# Side-chain swaps in a minibinder against a Vagococcus salmoninarum protein

The target is the protein-glutamine gamma-glutamyltransferase-like C-terminal domain-containing protein from Vagococcus salmoninarum, possibly just one domain of it.

Target sequence: MSELVRWYWLLLRNKWFPPKEFQHAYYRLLKQLERLIPRERNQTLADYVKLLSLKNPDWEKPLQRLTTTYEQAYYSQVSSQPFSPQSKNDFLASIRLGIKEQHQQYYQKLPFHQNKAKKDR

Starting binder: SDYEKFELLIKFVKLASAYLNGDISYKDFIKKVLKIIKKLEKSAKPEDLEYVKAMKKQLKRIKRLAEEGEDLYDDIEILAEIMEGYIFERN

Predicted structure:
């Protein structure tokens, strides 16, 4: 099953039938992001969001808000919480940007683009 | 094919959304989901039949809870996760 199919599934799930709990939705997004752009074992979530934002600056605000919400729930001993409408929008925006990046990675692997990259070097 | 299984998973999510929004009855939901599970069963390998058995068991639980007037969100989510495991996490 292709990585792009996994991204579209994550989008549709969050659009039509989101996980009940924010922490569950955040974990699913984080794991899909880590498949796309590896996260180092000792890298904080804040530093990881910085890394992703270098690839696409549009990721910064939605991922920063989601990560802050996740971390505040952890520190305040809230084991689970429902989605807010704002968080739902941030999840959808983050996933759409992940789909865009996944398309770019596939595009870079096409024989035409691989041959063009070699010629330009 | 794997894309046929993915289309069935999309259909399930649309049905779940329609039921939770009040657009279809629980009886229509259960009937259509059973049809999806039977299609997944037709293409299942022997090693995957445990997923199909788990889907059928979870749907039976959902039917019982629906008849009792219970909230179904968590149990429909569990069924979605079993289908995801079958489609994305084959052993």
């Amino acid at each position: 099953m292709s990585e792009l199919v996994r991204w579209y599934w994550l989008l549709l799930r969050n659009k039509w039938f989101p996980p009940k709990e924010f922490q569950h939705a955040y974990y699913r997004l984080l794991k899909q992001l880590e498949r796309l752009i590896p996260r180092e074992r000792n890298q904080t979530l804040a530093d990881y969001v910085k890394l992703l934002s270098l690839k696409n600056p549009d990721w910064e605000k939605p991922l920063q808000r989601l990560t802050t919400t996740y971390e505040q729930a952890y520190y305040s001993q809230v084991s689970s919480q429902p989605f807010s409408p704002q968080s739902k929008n941030d999840f959808l925006a983050s996933i759409r940007l992940g789909i865009k990046e996944q398309h770019q990675q596939y595009y870079q692997k096409l024989p035409f683009h691989q041959n063009k990259a070699k010629k330009d070097r | 094919s794997d894309y046929e299984k993915f289309e069935l998973l999309i259909k399930f999510v649309k049905l779940a959304s329609a039921y939770l929004n009040g657009d279809i009855s629980y009886k229509d939901f259960i009937k259509k989901v059973l049809k999806i599970i039977k299609k997944l069963e037709k293409s299942a390998k022997p090693e995957d039949l445990e997923y199909v058995k788990a889907m059928k068991k979870q749907l039976k639980r959902i039917k019982r809870l629906a008849e009792e007037g219970e909230d179904l969100y968590d149990d429909i989510e569990i069924l979605a996760e079993i289908m995801e495991g079958y489609i994305f996490e084959r052993n």

All structures and effects on binding here are a model's predictions, and none was measured.

## Trial 1

Here's what the binder's asparagine in place of Tyr3, tyrosine in place of Phe6 and threonine in place of Glu84 did: predicted affinity fell sharply. The variant could not be docked confidently. Glu84, on the fourth helix, had hydrogen-bonded to the target's Trp9 and paired with its Arg13 and Arg28, which short, neutral threonine probably could not match.

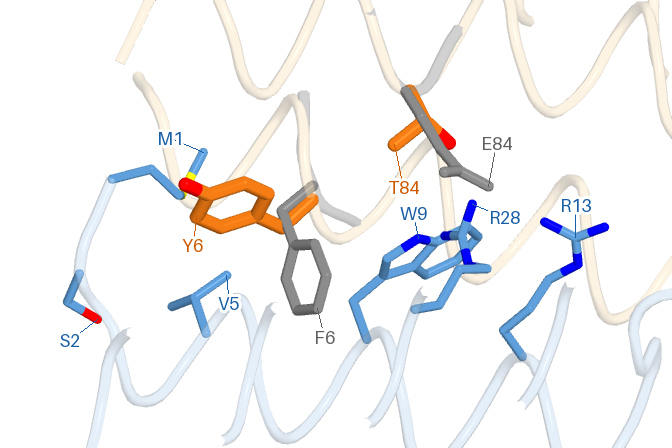
Thr84 and Tyr6, overlaid on the earlier pose near target Val5, Trp9, Arg13 and Arg28, with old side chains gray, new ones orange and target residues blue. Dashes in these pictures mark polar contacts in a single prediction; only those that persist from model to model count as bonds in the text.

## Trial 2

With valine in place of Ile10, phenylalanine in place of Val13 and tyrosine in place of Glu84, modelled binding was much weaker than for the starting design. No reliable pose emerged. On the first helix, Ile10 had touched the target's Leu12, and Val13 its Trp9 and Trp16. Crowding there or losing Glu84's charge could have been responsible.

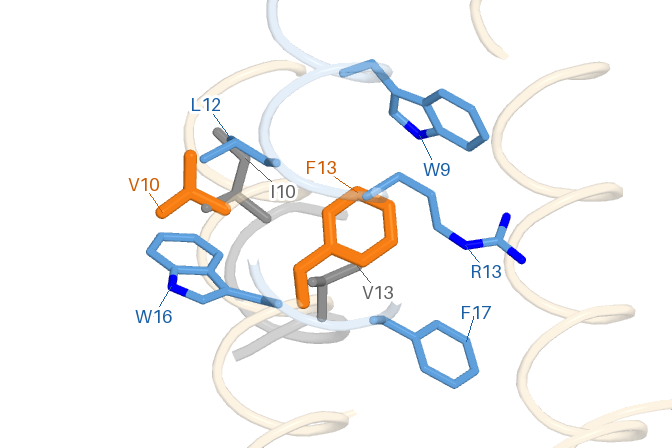
Phe13 and Val10 beside target Trp9, Leu12 and Trp16.

## Trial 3

Relative to the starting design, isoleucine in place of Tyr73, tryptophan in place of Asp74 and tyrosine in place of Glu77 made a far poorer predicted binder. Its placement was uncertain. Tyr73 had lain against the target's Phe17 loop, and the swaps removed the acids that paired with target Lys20 and Arg13.

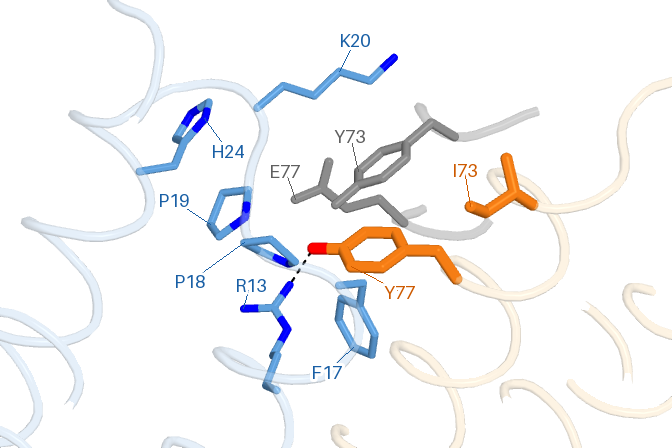
Tyr77 and Ile73 near target Arg13, Phe17, Pro18 and Lys20.

## Trial 4

The variant with arginine in place of Val13, valine in place of Ala16 and leucine in place of Glu81 proved far inferior in predicted binding. It had no dependable pose. Ala16 had touched the target's Phe17, while Glu81 had no steady partner. A positive charge between the target's tryptophans, near its Arg13, was plausibly costly.

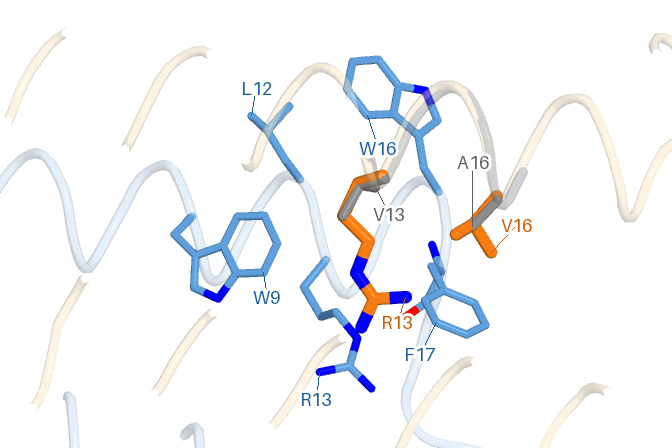
Arg13 and Val16, overlaid on the earlier pose near target Trp9, Trp16 and Phe17.

## Trial 5

Here's what valine in place of Leu9, phenylalanine in place of Glu77 and aspartate in place of Glu89 did: they lowered predicted affinity. The docking was unresolved. Valine may have fallen short of the target's Trp9, and phenylalanine could not keep Glu77's salt bridge to target Arg13. Glu89 had only grazed target Arg6.

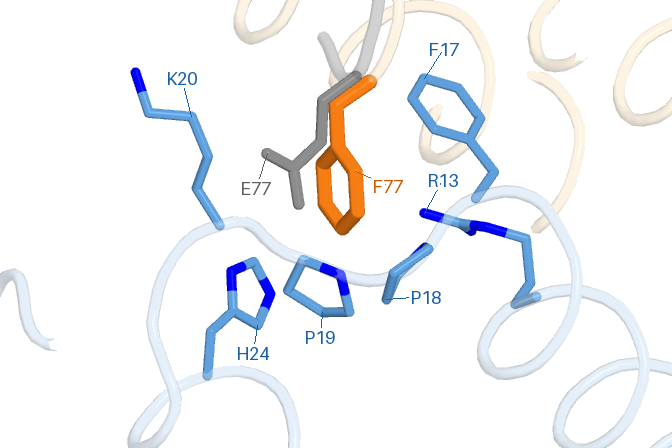
Phe77 near target Arg13 and Phe17.

## Trial 6

With leucine in place of Val13 and methionine in place of Ala80, modelled binding was much stronger, and this design became the current lead.

Leu13 kept valine's contacts with the target's Trp9 and Trp16 and also reached its Leu12 and Arg13. On the fourth helix, Ala80 had touched only target Phe17, whereas Met80 added Trp9 and Arg13. Both longer, flexible side chains probably filled spare room around the rings and the arginine's nonpolar stem, though neither was tested alone.

Nearby, Glu81 gained a salt bridge to target Arg13, Tyr73 hydrogen-bonded to the backbone of target Lys20, and Ile10 shifted from target Leu12 to Trp9.

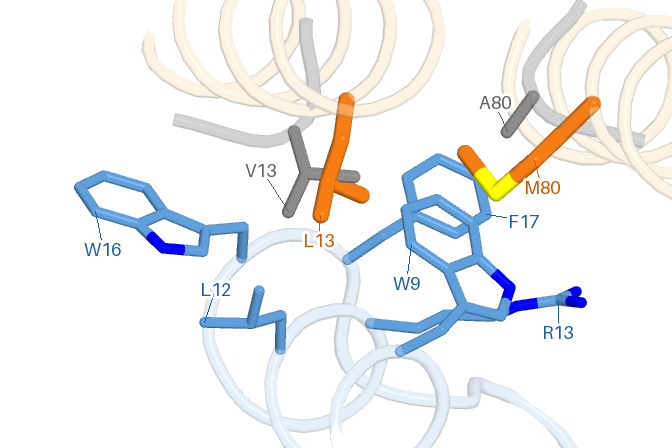
Leu13 and Met80 against target Trp9, Leu12, Arg13, Trp16 and Phe17.

## Trial 7

Relative to the current lead, tyrosine in place of Leu9, aspartate in place of Glu84 and valine in place of Phe88 made a far poorer predicted binder. No convincing complex formed. Phe88 had covered the target's Met1, Arg6 and Trp9, a span valine could hardly fill. Aspartate kept Glu84's charge but perhaps lacked its reach.

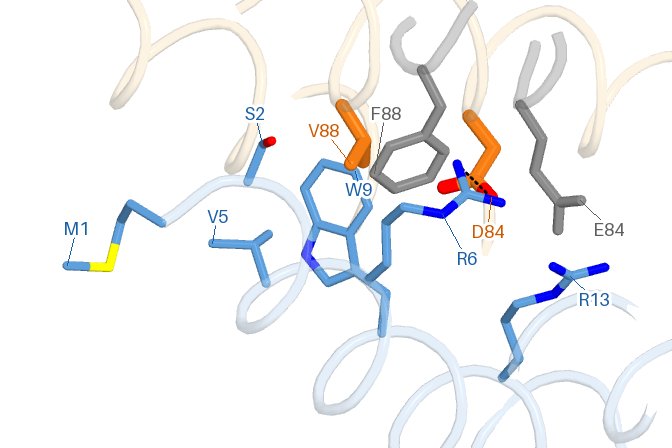
Val88 and Asp84 near target Met1, Arg6, Trp9 and Arg13.

## Trial 8

The variant with leucine in place of Phe6, methionine in place of Leu20 and phenylalanine in place of Leu40 was superior in predicted binding and became the current lead, keeping Leu13 and Met80.

The contacts did not really explain it. Leu6 held the target's Val5 but gave up Trp9, and Met20 only brushed target Phe17, where leucine had packed. Position 40, on the second helix, had no steady target contact before or after. Ile10 did regain target Leu12, so subtle repacking of the binder may have helped.

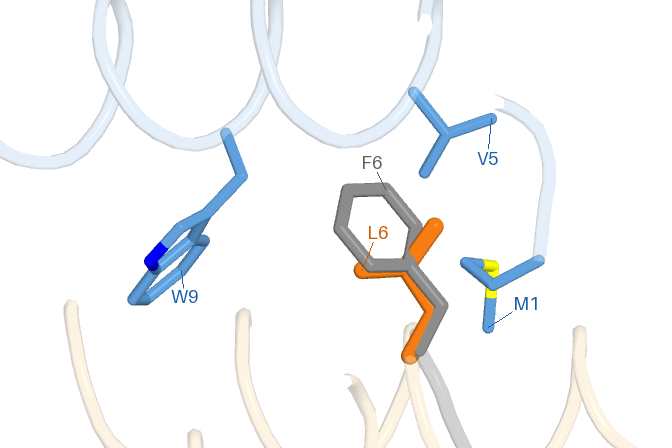
Leu6 near target Met1, Val5 and Trp9.

## Trial 9

Here's what phenylalanine in place of Leu9, tyrosine in place of Glu81 and aspartate in place of Glu84 did: predicted affinity dropped steeply. The pose was unreliable. Glu81 had been pairing with the target's Arg13 and Arg28, so neutralizing it while shortening Glu84 probably undermined that charged patch.

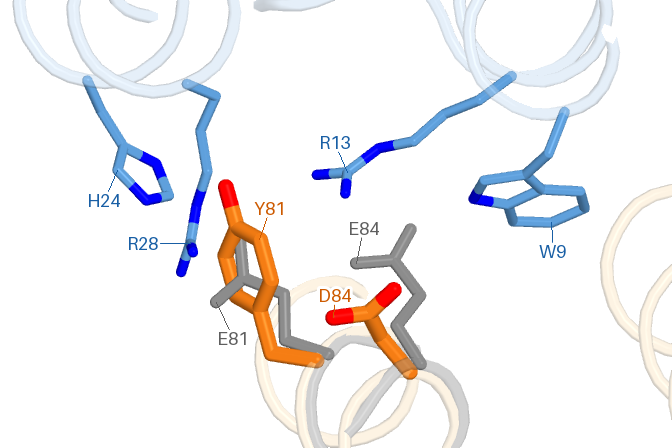
Tyr81 and Asp84, overlaid on the earlier pose near target Trp9, Arg13 and Arg28.

## Trial 10

With lysine in place of Ile10 and glutamine in place of Met80, modelled binding was much weaker. The binder found no clear position. Both swaps put polar groups where nonpolar ones had met the target's Trp9, and burying them was likely unfavorable, even with glutamine's methionine-like length.

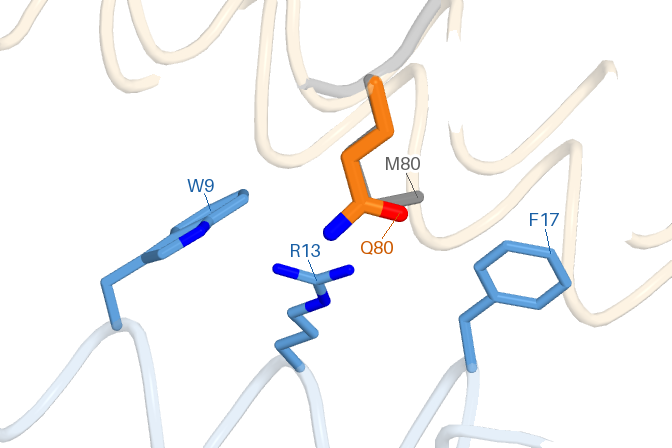
Gln80 near target Trp9, Arg13 and Phe17.

## Trial 11

Relative to the current lead, valine in place of Leu6, tyrosine in place of Met80 and arginine in place of Glu81 made a far poorer predicted binder. Its docking was doubtful. Arg81 presumably repelled the target arginines that glutamate had attracted, and rigid tyrosine may have fitted badly in methionine's space.

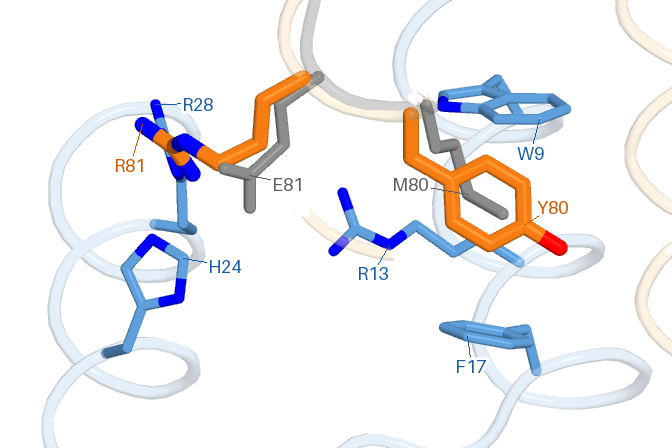
Tyr80 and Arg81, overlaid on the earlier pose near target Trp9, Arg13, Phe17 and Arg28.

## Trial 12

The variant with arginine in place of Tyr73 and proline in place of Ile76 was far inferior in predicted binding. No trustworthy pose appeared. Both original residues had packed against the target's Phe17. Proline probably distorted the fourth helix, while arginine put a like charge near target Lys20.

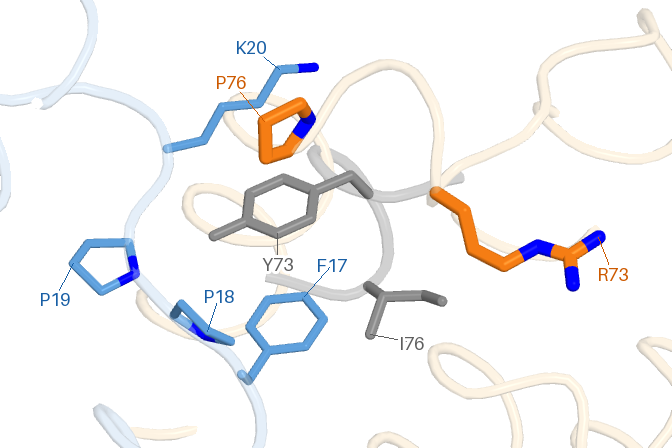
Arg73 and Pro76, overlaid on the earlier pose near target Phe17, Pro18 and Lys20.

## Trial 13

Here's what asparagine in place of Asp2 and arginine in place of Phe88 did: they cut predicted affinity heavily. The arrangement was left uncertain. Asp2 had touched only the target's Met1, so the likelier cause was trading Phe88's ring for a positive charge beside target Arg6.

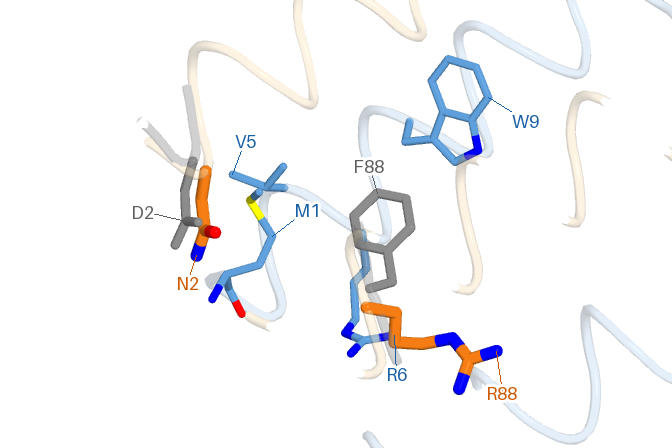
Arg88 and Asn2, overlaid on the earlier pose near target Met1, Arg6 and Trp9.

## Trial 14

With valine in place of Ala16 and alanine in place of Met20, modelled binding was much weaker. Val16 still touched the target's Phe17, but Ala20 lost methionine's light contact with it. Ser17 and Tyr73 lost hydrogen bonds to the backbone of target Trp16 and Lys20, respectively, and Ile10 left target Leu12. Branched valine may have nudged the binder out of position.

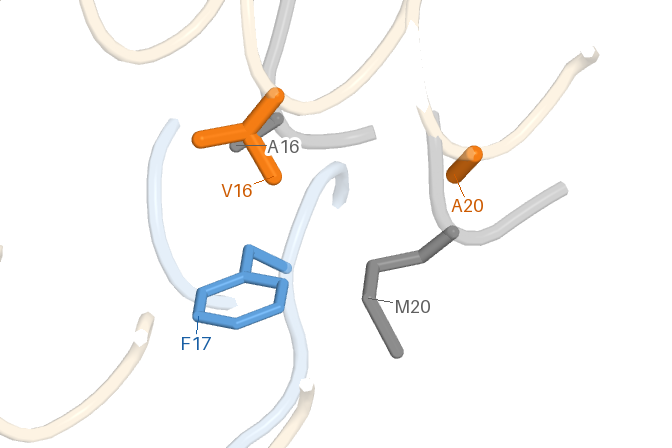
Val16 and Ala20 beside target Phe17.

## Trial 15

Relative to the current lead, isoleucine in place of Leu6, tyrosine in place of Leu9 and tyrosine in place of Phe88 made a far poorer predicted binder. It could not be placed with confidence. Leu9 and Phe88 had both touched the target's Trp9, where extra bulk and hydroxyl groups may not have fitted.

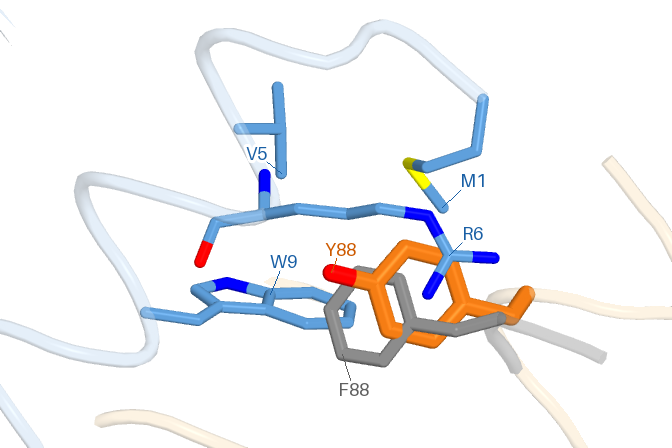
Tyr88 near target Met1, Arg6 and Trp9.

## Trial 16

The variant with valine in place of Leu13 and glutamine in place of Phe88 was far inferior in predicted binding. Its pose was unsettled. Valine presumably surrendered leucine's extra reach, but the starting design had docked with it, which cast suspicion on losing Phe88's ring against target Trp9.

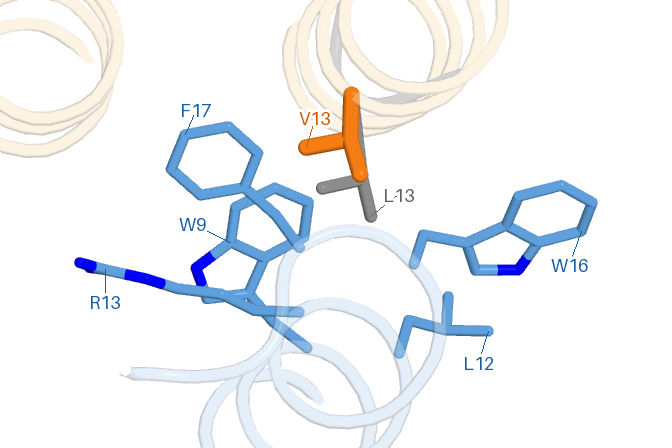
Val13, overlaid on the earlier pose near target Trp9, Leu12, Arg13 and Trp16.

## Trial 17

Here's what lysine in place of Leu13 and histidine in place of Tyr73 did: predicted affinity fell a long way. No credible docking resulted. Lysine brought charge into a largely nonpolar site beside the target's Arg13. Histidine was probably too short to keep Tyr73's hydrogen bonds to the backbone of target Pro18 and Lys20.

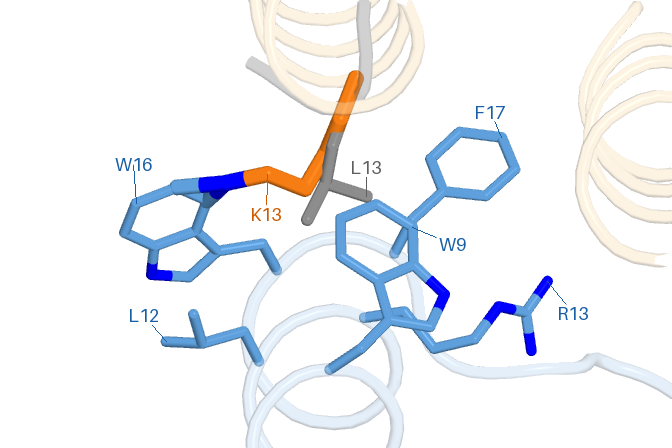
Lys13 near target Trp9, Leu12, Arg13 and Trp16.

## Trial 18

With glutamate in place of Lys14, leucine in place of Ala16 and arginine in place of Glu89, modelled binding was much weaker. Glu14 and Leu16 still touched the target's Trp16 and Phe17, respectively, but Arg89 lost glutamate's salt bridge to target Arg6.

Met20 gained packing against target Phe17, and Phe88 against target Val5. However, Ile10 left target Trp9, Ser17 lost its hydrogen bond, and Glu81 parted from target Arg13. As in trial 14, enlarging Ala16 may have shifted the fit.

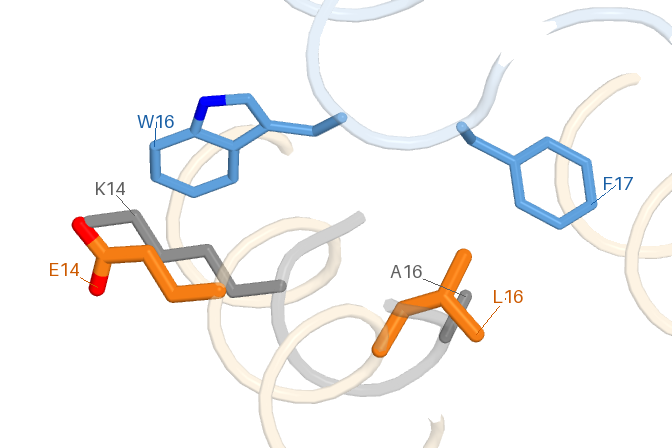
Leu16 and Glu14 beside target Trp16 and Phe17.

## Trial 19

Relative to the current lead, glutamate in place of Asp2, histidine in place of Leu9 and aspartate in place of Met80 made a far poorer predicted binder. The model could not settle on a pose. His9 and Asp80 replaced nonpolar packing around the target's Trp9, a loss that aspartate's possible attraction to target Arg13 apparently did not offset.

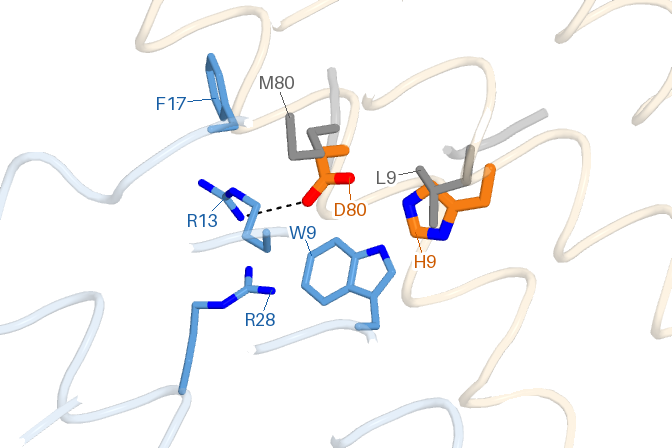
Asp80 and His9 near target Trp9, Arg13 and Phe17.

## What the predictions favor

The best design came from trial 8 and carried Leu6, Leu13, Met20, Phe40 and Met80. It had a confidently modelled interface and far better predicted binding than the start.

Final binder: SDYEKLELLIKFLKLASAYMNGDISYKDFIKKVLKIIKKFEKSAKPEDLEYVKAMKKQLKRIKRLAEEGEDLYDDIEILMEIMEGYIFERN

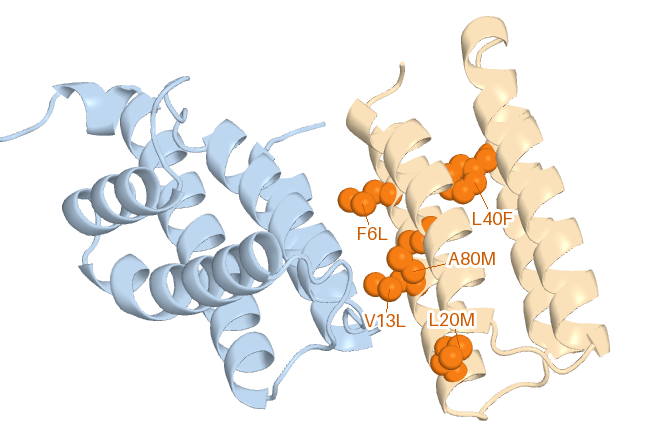
The final complex, with the target pale blue, the binder pale orange and side chains changed from the start as orange spheres.

Because swaps always came in groups, individual preferences are inferences. The predictions favor nonpolar packing around the target's Trp9, Leu12, Trp16 and Phe17, supplied by the binder's Leu9, Ile10, Leu13, Ile76, Met80 and Phe88. Leucine at 13 with methionine at 80 gave the largest gain. Position 16 seems best kept small, while Ser17 and Tyr73 hydrogen-bond to the target's backbone.

They also favor glutamates at binder positions 77, 81, 84 and 89, facing the target's Arg13, Arg28 and Arg6. The things to avoid are shortening, neutralizing or reversing those acids, putting polar groups or extra rings into the nonpolar center, replacing Phe88, and placing proline within the fourth helix.